Reading a nanobody interface on a DUF982 protein

A lysine stood among the leucines and alanines of this binding site, a long, positively charged side chain on a largely nonpolar helical surface. It belonged to the target, a DUF982 domain-containing protein from Nitrobacteraceae, and the binder was a nanobody of 124 residues. All structures here were modelled, so every effect on binding is a prediction, not a measurement.

Target sequence: MGQMQRFEETEASTFTPVSLGYRQMASSLGKKASMSSDPREIRDLLDLAKSWLLLAENEELMASEARSMSARF

Starting nanobody: DVQLVESGGGLVHPGGSLRLSCAASGRTFSIKDMGWFRQAPGKDREFVAAILLEIGYTYYADSVQGRFTISRDNDKNSVYLQMNSLKPEDTAVYYCAASLSYQYSTEPDDFDYWGRGTQVTVSS

Predicted starting complex, target first:
């Protein structure tokens, strides 16, 4: 209970080369959405961008947990 | 926790301009989207504009499209609403809102944190 804040901060601060690549993919899709005038295309691009961001966050969480476990040993 | 503080509201004549600011503090890394809502007397709170912070996509209610511009300052965890060509029907309390989810939404229920609001009055 008293360490919940630590996990959240580690999750937020543990970027990896893979997760940064995923975040760049999401940014590119956002730029494409901003240039589109088709509502269906915009929604599809934003949904895909969200998927990339969720993948990035999962990568960062797993990297954070691996680092925390390593520090115990 | 996240705290949102709005500023820049005031009284302006029709056709005038105002710039609202919203400063986020606390656990701001968790904020995914930020936006503005407004509530006129006797009406429901309605969507005005939002920005998906990570990807920079902005979207607007039809009633303000072309007149209002939302933007952000990454270094200060702030968003701004530039309001041009103001009309009496823009008179309302304007609320800053933040979402912790990657949602492209115009619904108040999809936003997790809210500021106290700032009054904008457009009157002759």
């Amino acid at each position: 209970m008293g360490q919940m804040q630590r996990f959240e901060e580690t999750e937020a601060s543990t970027f990896t080369p893979v997760s940064l690549g995923y975040r760049q993919m999401a940014s590119s899709l956002g730029k494409k959405a901003s240039m589109s005038s088709d509502p269906r295309e915009i929604r599809d691009l934003l949904d895909l961008a969200k998927s990339w961001l969720l993948l990035a966050e999962n990568e960062e969480l797993m990297a954070s947990e691996a680092r925390s476990m390593s520090a115990r040993f | 926790d996240v705290q949102l503080v709005e500023s820049g509201g005031g009284l302006v004549h029709p056709g005038g301009s105002l710039r609202l600011s919203c400063a986020a503090s606390g656990r701001t890394f968790s904020i995914k989207d930020m936006g503005w809502f407004r509530q006129a007397p006797g009406k429901d709170r309605e969507f005005v504009a939002a920005i998906l912070l990570e990807i920079g996509y902005t979207y607007y209610a039809d009633s303000v499209q072309g007149r209002f511009t939302i933007s952000r300052d990454n270094d200060k965890n702030s968003v701004y609403l530039q309001m041009n060509s103001l009309k009496p029907e823009d008179t309302a309390v304007y609320y800053c809102a933040a979402s912790l989810s990657y949602q492209y939404s115009t619904e108040p229920d999809d936003f997790d944190y809210w500021g106290r609001g700032t009054q904008v009055t457009v009157s002759s």

Numbering runs sequentially along each chain, with no antibody scheme. The nanobody's CDR2 loop lay against the target's helices, CDR3 met that lysine, K50, and CDR1 supplied a salt bridge from K32 to target E57. Edited residues always belong to the binder. Each design was compared with the baseline, the best design up to then.

The first design was E54->D + Y57->V, both in CDR2. E54 had formed a salt bridge with target R23 and rested on L53, while Y57 had covered target A33, S34, I42 and L46. Versus the baseline, this variant was probably a far weaker binder. No reliable pose emerged. Both replacements were shorter and may have fallen short of their partners.

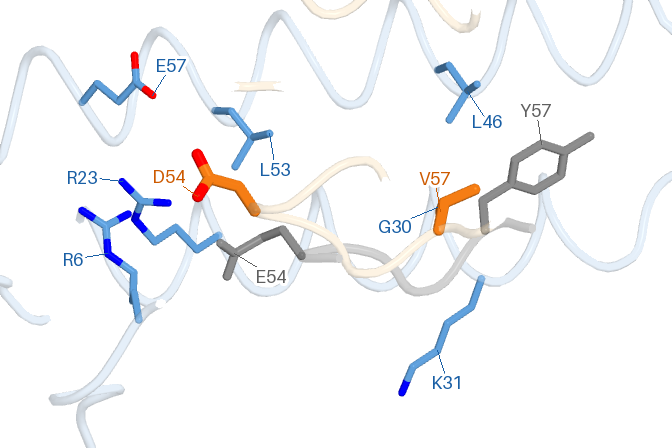
Y57->V and E54->D near target R23, G30, L46 and L53, with old side chains gray, new ones orange and target residues blue. In every panel, a dashed line is a polar contact in that particular model; a bond that most other predictions lack is treated as absent in the text.

Next came R27->P + Y57->E. R27, in CDR1, had no steady partner, whereas Y57 lay on the target patch around I42 and L46. With these edits, predicted engagement was severely impaired. The placement became uncertain. Burying a carboxylate on a nonpolar patch is costly, and proline may also have distorted CDR1.

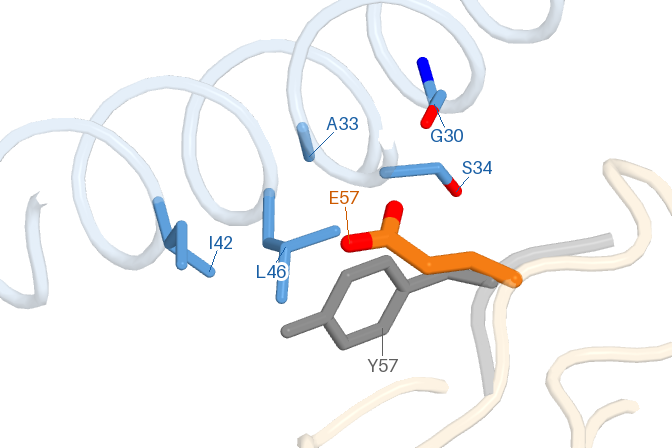
Y57->E overlaid on the baseline pose, beside target A33, S34, I42 and L46.

Y57->Q + Y102->D replaced two tyrosines. Y57 had covered its patch, and Y102 in CDR3 had lain along target K50, L53, L54 and E57, hydrogen bonding to E57 and, through a backbone contact, to K50. The complex was predicted to hold much less tightly than the baseline. It had no dependable pose, plausibly because two broad rings had given way to smaller polar groups.

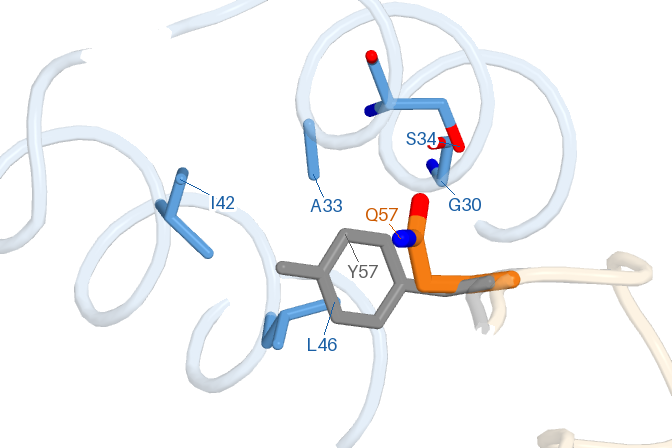
Y57->Q overlaid on the baseline pose, with target A33, I42 and L46.

R27->S + I55->V + Y57->I altered the unengaged R27, the ring at 57, and CDR2's I55, which had nestled against target A26, S27, G30 and A49. Modelled binding was far worse than the baseline's. No trustworthy pose remained. Isoleucine kept position 57 nonpolar, hinting that shape also mattered, though the three edits could not be separated.

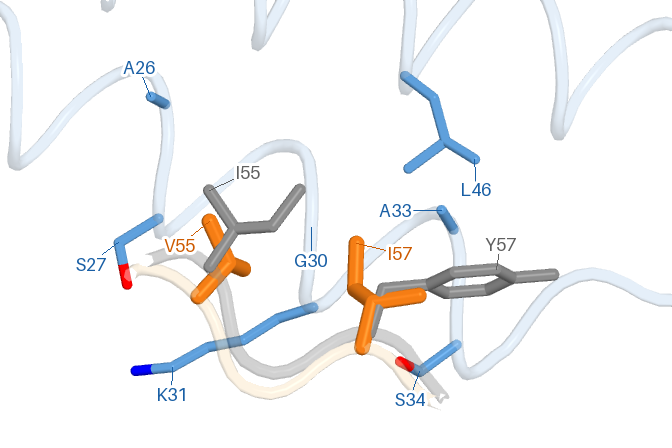
Y57->I and I55->V overlaid on the baseline pose, near target A26, G30, A33 and L46.

In F29->M + I55->Y, CDR1's F29 had touched target F15, and I55 had sat over target G30 and its small neighbors. Versus the baseline, the variant was probably much weaker. The model could not place it securely. Small helix residues let a partner approach closely, so tyrosine may have been too bulky, although F29's ring was gone too.

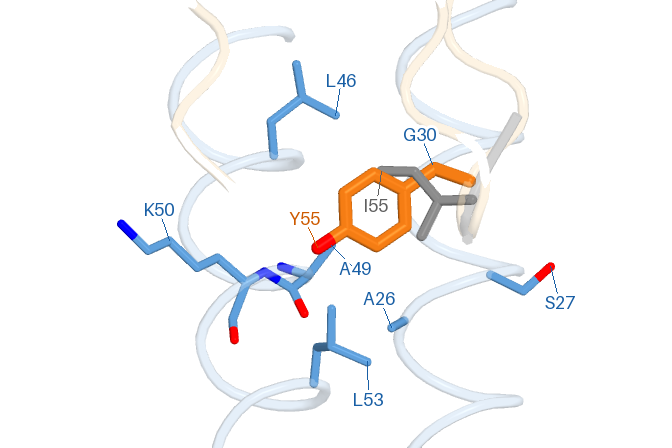
I55->Y among target A26, S27, G30 and A49.

R27->L + L52->Q + Y57->W included CDR2's L52, which had leaned on target L46 as Y57 did, while R27 had been free. Engagement was likely impaired. The pose shifted, L27 found no partner, and Q52 only grazed target L53. W57 still covered the tyrosine's four partners, so the cost may have come from its extra bulk or from losing the leucine pairing.

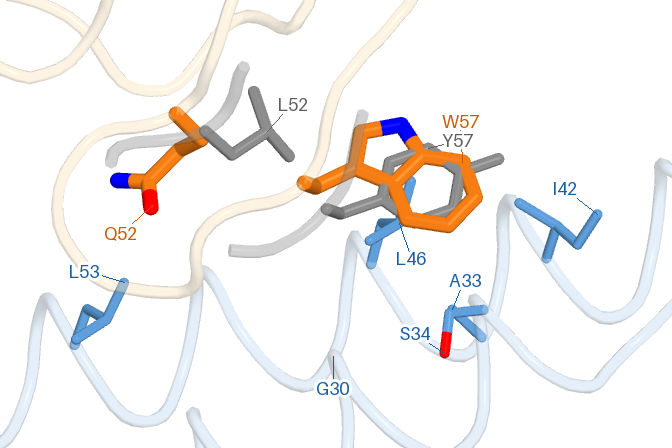
Y57->W and L52->Q beside target A33, I42, L46 and L53.

F29->L + Y102->F + Q103->E followed. F29 had touched target F15, Y102 had spanned target K50 to E57, and Q103 in CDR3 had lacked a steady contact. The complex was predicted to bind more tightly, and it became the baseline. In a shifted pose, L29 brushed target E11, F102 kept target K50 and L53 but lost the hydrogen bonds, and E103 just reached K50. Binder E54 also came near the like-charged target E57. An acid beside the lysine may have helped, but these contacts did not clearly explain the gain.

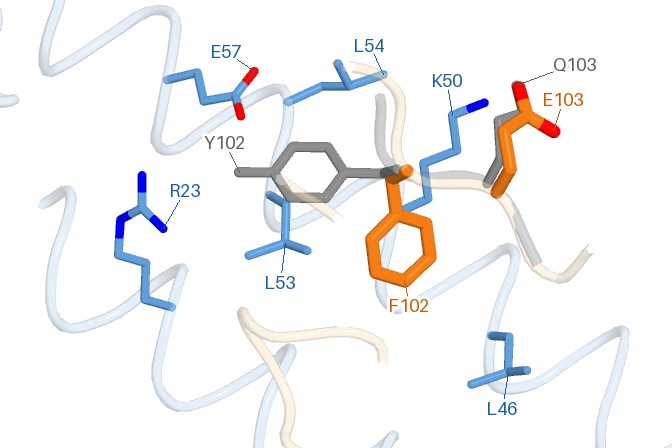
Y102->F and Q103->E near target K50, L53, L54 and E57.

On this baseline, Y57->F + F102->W changed the ring over target I42 and L46 and the ring against target K50 and L53. Predicted binding was far worse. Yet both rings kept their partners, W102 added a backbone hydrogen bond to K50, and the one loss was between binder I55 and target S27. The contacts left the drop unexplained, though tryptophan's size was a possible cause.

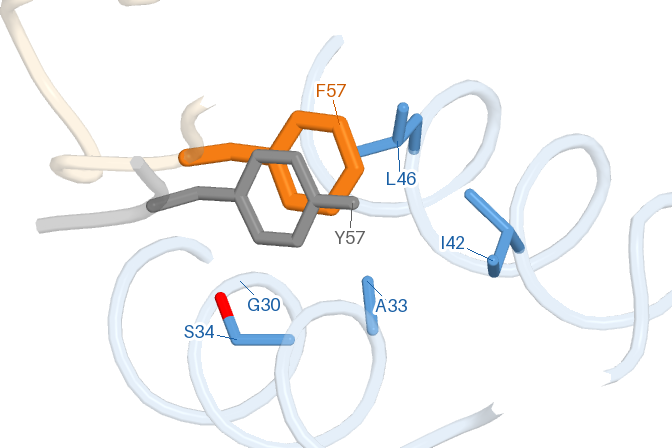
Y57->F against target A33, S34, I42 and L46.

Y57->I + F102->H + Y104->W edited those two rings and a third. CDR3's Y104 had by now settled on target I42, R43 and L46, with a backbone hydrogen bond to R43. Versus the baseline, this was probably a much weaker binder. Its pose was unresolved. Lost flatness at 57, polarity at 102 or bulk at 104 could each have contributed.

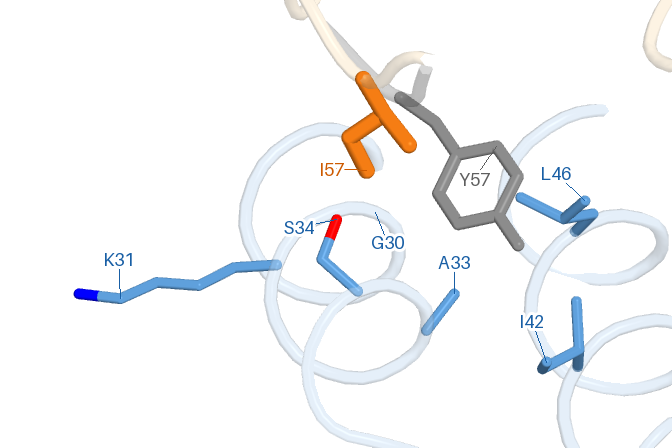
Y57->I overlaid on the baseline pose, near target A33, S34, I42 and L46.

Y57->L + F102->V put aliphatic side chains where rings had covered target L46 and L53. Expected engagement was heavily impaired. No convincing pose formed, suggesting that hydrophobicity alone could not replace the breadth of at least one ring.

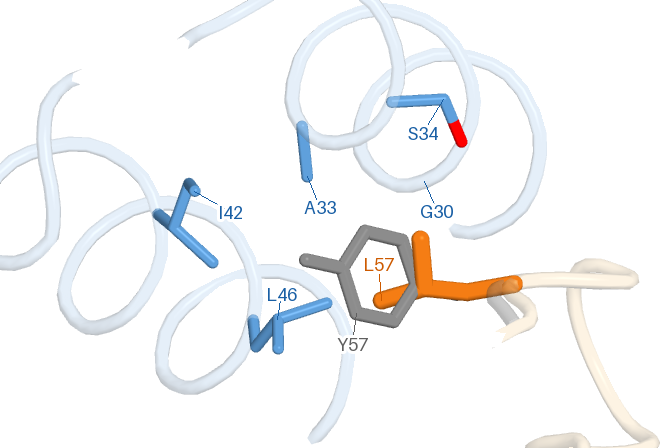
Y57->L overlaid on the baseline pose, facing target A33, I42 and L46.

In I55->Y + Y57->N + Y104->R, I55 had touched target A26, S27 and G30, while both tyrosines had shared target I42 and L46. The modelled complex bound far less tightly than the baseline. Its arrangement was uncertain. Crowding at 55, lost cover at 57 and repulsion between R104 and target R43 were all plausible.

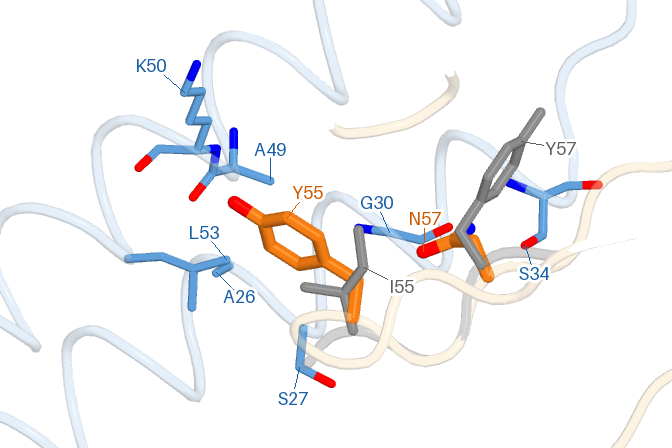
I55->Y and Y57->N overlaid on the baseline pose, by target A26, S27, G30 and S34.

I55->V + Y57->F trimmed the side chain over target A26, S27 and G30 and removed the hydroxyl from the ring on target I42 and L46. Predicted binding was better than the baseline's, and both edits were carried forward. V55 kept A26 and G30, F57 kept all four partners, and binder F102 gained a backbone hydrogen bond to target K50. The slimmer pair may have seated more snugly. Each edit had appeared earlier in a much weaker design, so its effect probably depended on its companions.

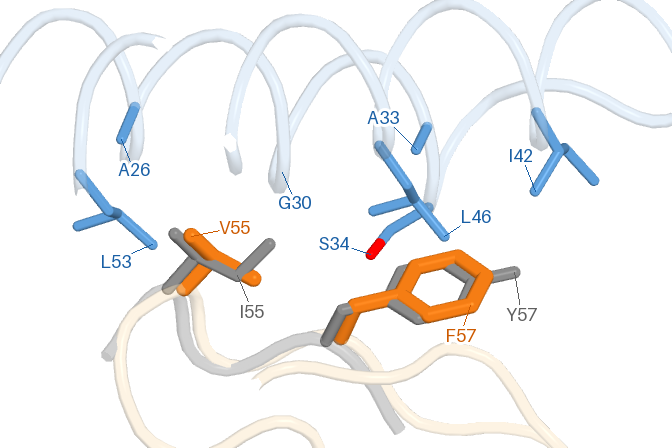
Y57->F and I55->V against target A26, G30, A33, I42 and L46.

L52->G + E54->D shortened two CDR2 residues, L52 from its place on target L46 and E54 from its bridge to target R23. Versus the new baseline, the variant was probably far weaker. No reliable pose survived. Glycine could have left a gap and loosened the loop, while aspartate kept the charge with less reach.

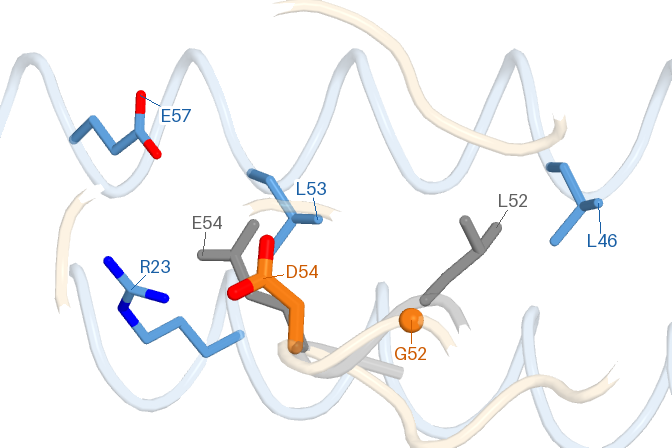
E54->D and L52->G overlaid on the baseline pose, near target R23, L46 and L53.

E54->Q + V55->N + F57->H altered the CDR2 residues meeting target R23, G30 and I42, respectively. Engagement was likely much impaired. The model gave no secure placement. The edits removed a charge and made two nonpolar contacts polar, probably a poor exchange on this surface.

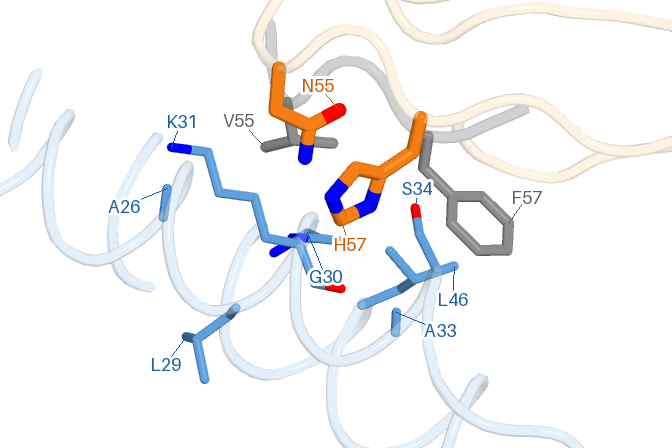
F57->H and V55->N overlaid on the baseline pose, by target A26, G30, A33 and L46.

E54->M + F57->M replaced the partner of target R23 and L53 and the ring over the target's four-residue patch. The complex was predicted to bind much less tightly. M54 kept L53 without the salt bridge, and M57 reached only A33 and L46. Binder F102 picked up target L46 but lost its hydrogen bond to K50, and binder E103 lost the salt bridge it had formed with that lysine. Weaker CDR2 anchoring seemed to have unsettled CDR3.

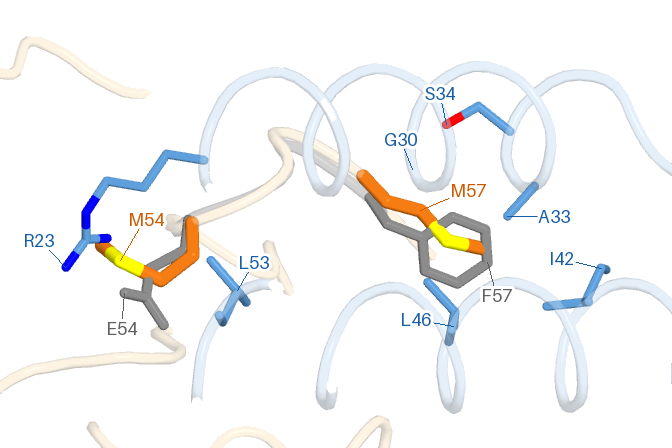
F57->M and E54->M near target R23, A33, L46 and L53.

In S30->Y + L52->V + E103->D, CDR1's S30 had been unengaged, L52 had touched target L46, and E103 had paired with target K50. Computed binding was far worse than the baseline's. Y30 skimmed target E11, while V52 and D103 held no steady contacts, probably for lack of reach. The shifted pose gained a backbone hydrogen bond between binder T58 and target S34, but F102 lost its bond to target K50 and Y104 left target I42.

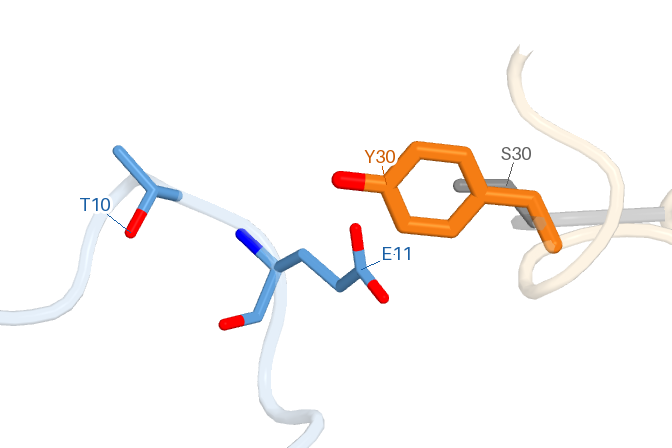
S30->Y beside target T10 and E11.

L29->F + Y104->D changed L29, which had rested on target E11, and Y104, which had covered target I42 and L46. Versus the baseline, this was probably the weaker binder. The pose moved, F29 met target E9, and D104 kept L46 while forming a salt bridge with target R43. That bridge apparently did not offset the other changes, including lost I42 cover and F102's lost hydrogen bond to target K50.

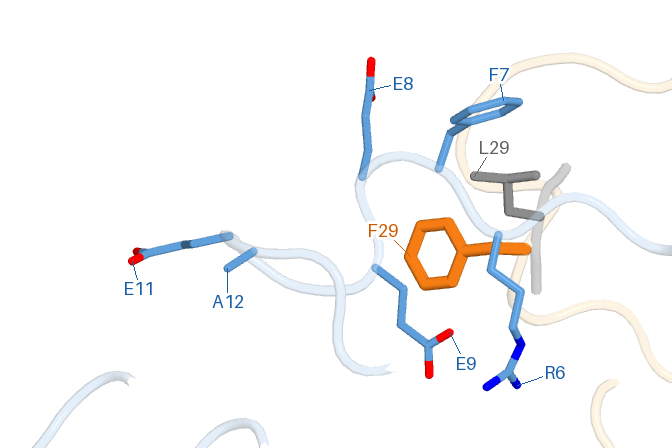
L29->F near target E9, E11 and A12.

The best design overall therefore carried F29->L + I55->V + Y57->F + Y102->F + Q103->E. It was predicted to bind far better than the start, with a confidently modelled interface.

Final nanobody: DVQLVESGGGLVHPGGSLRLSCAASGRTLSIKDMGWFRQAPGKDREFVAAILLEVGFTYYADSVQGRFTISRDNDKNSVYLQMNSLKPEDTAVYYCAASLSFEYSTEPDDFDYWGRGTQVTVSS

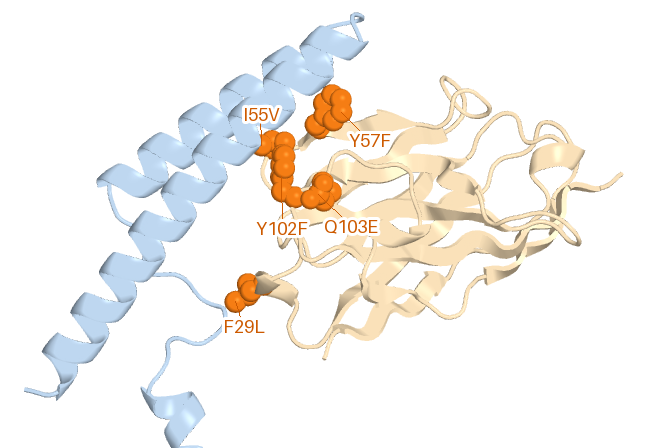
The whole final complex, target pale blue and binder pale orange, with side chains that differ from the start as orange spheres.

The predictions favored nonpolar cover on the target's helices, flanked by charge pairs. Binder position 57 wanted a six-membered aromatic ring over target A33, S34, I42 and L46, supported by L52 and Y104 on the same leucine. Position 55 suited a compact branched residue against target A26 and G30, and position 102 suited phenylalanine along target K50 and L53. Glutamates at 54 and 103 reached target R23 and K50, while K32, never edited, paired with target E57.

The predictions disfavored designs with polar or non-aromatic residues at 57, tyrosine at 55, replacements for leucine at 52 or shortened acids at 54 and 103. Because every design combined edits, these preferences remained inferences about side chains acting together.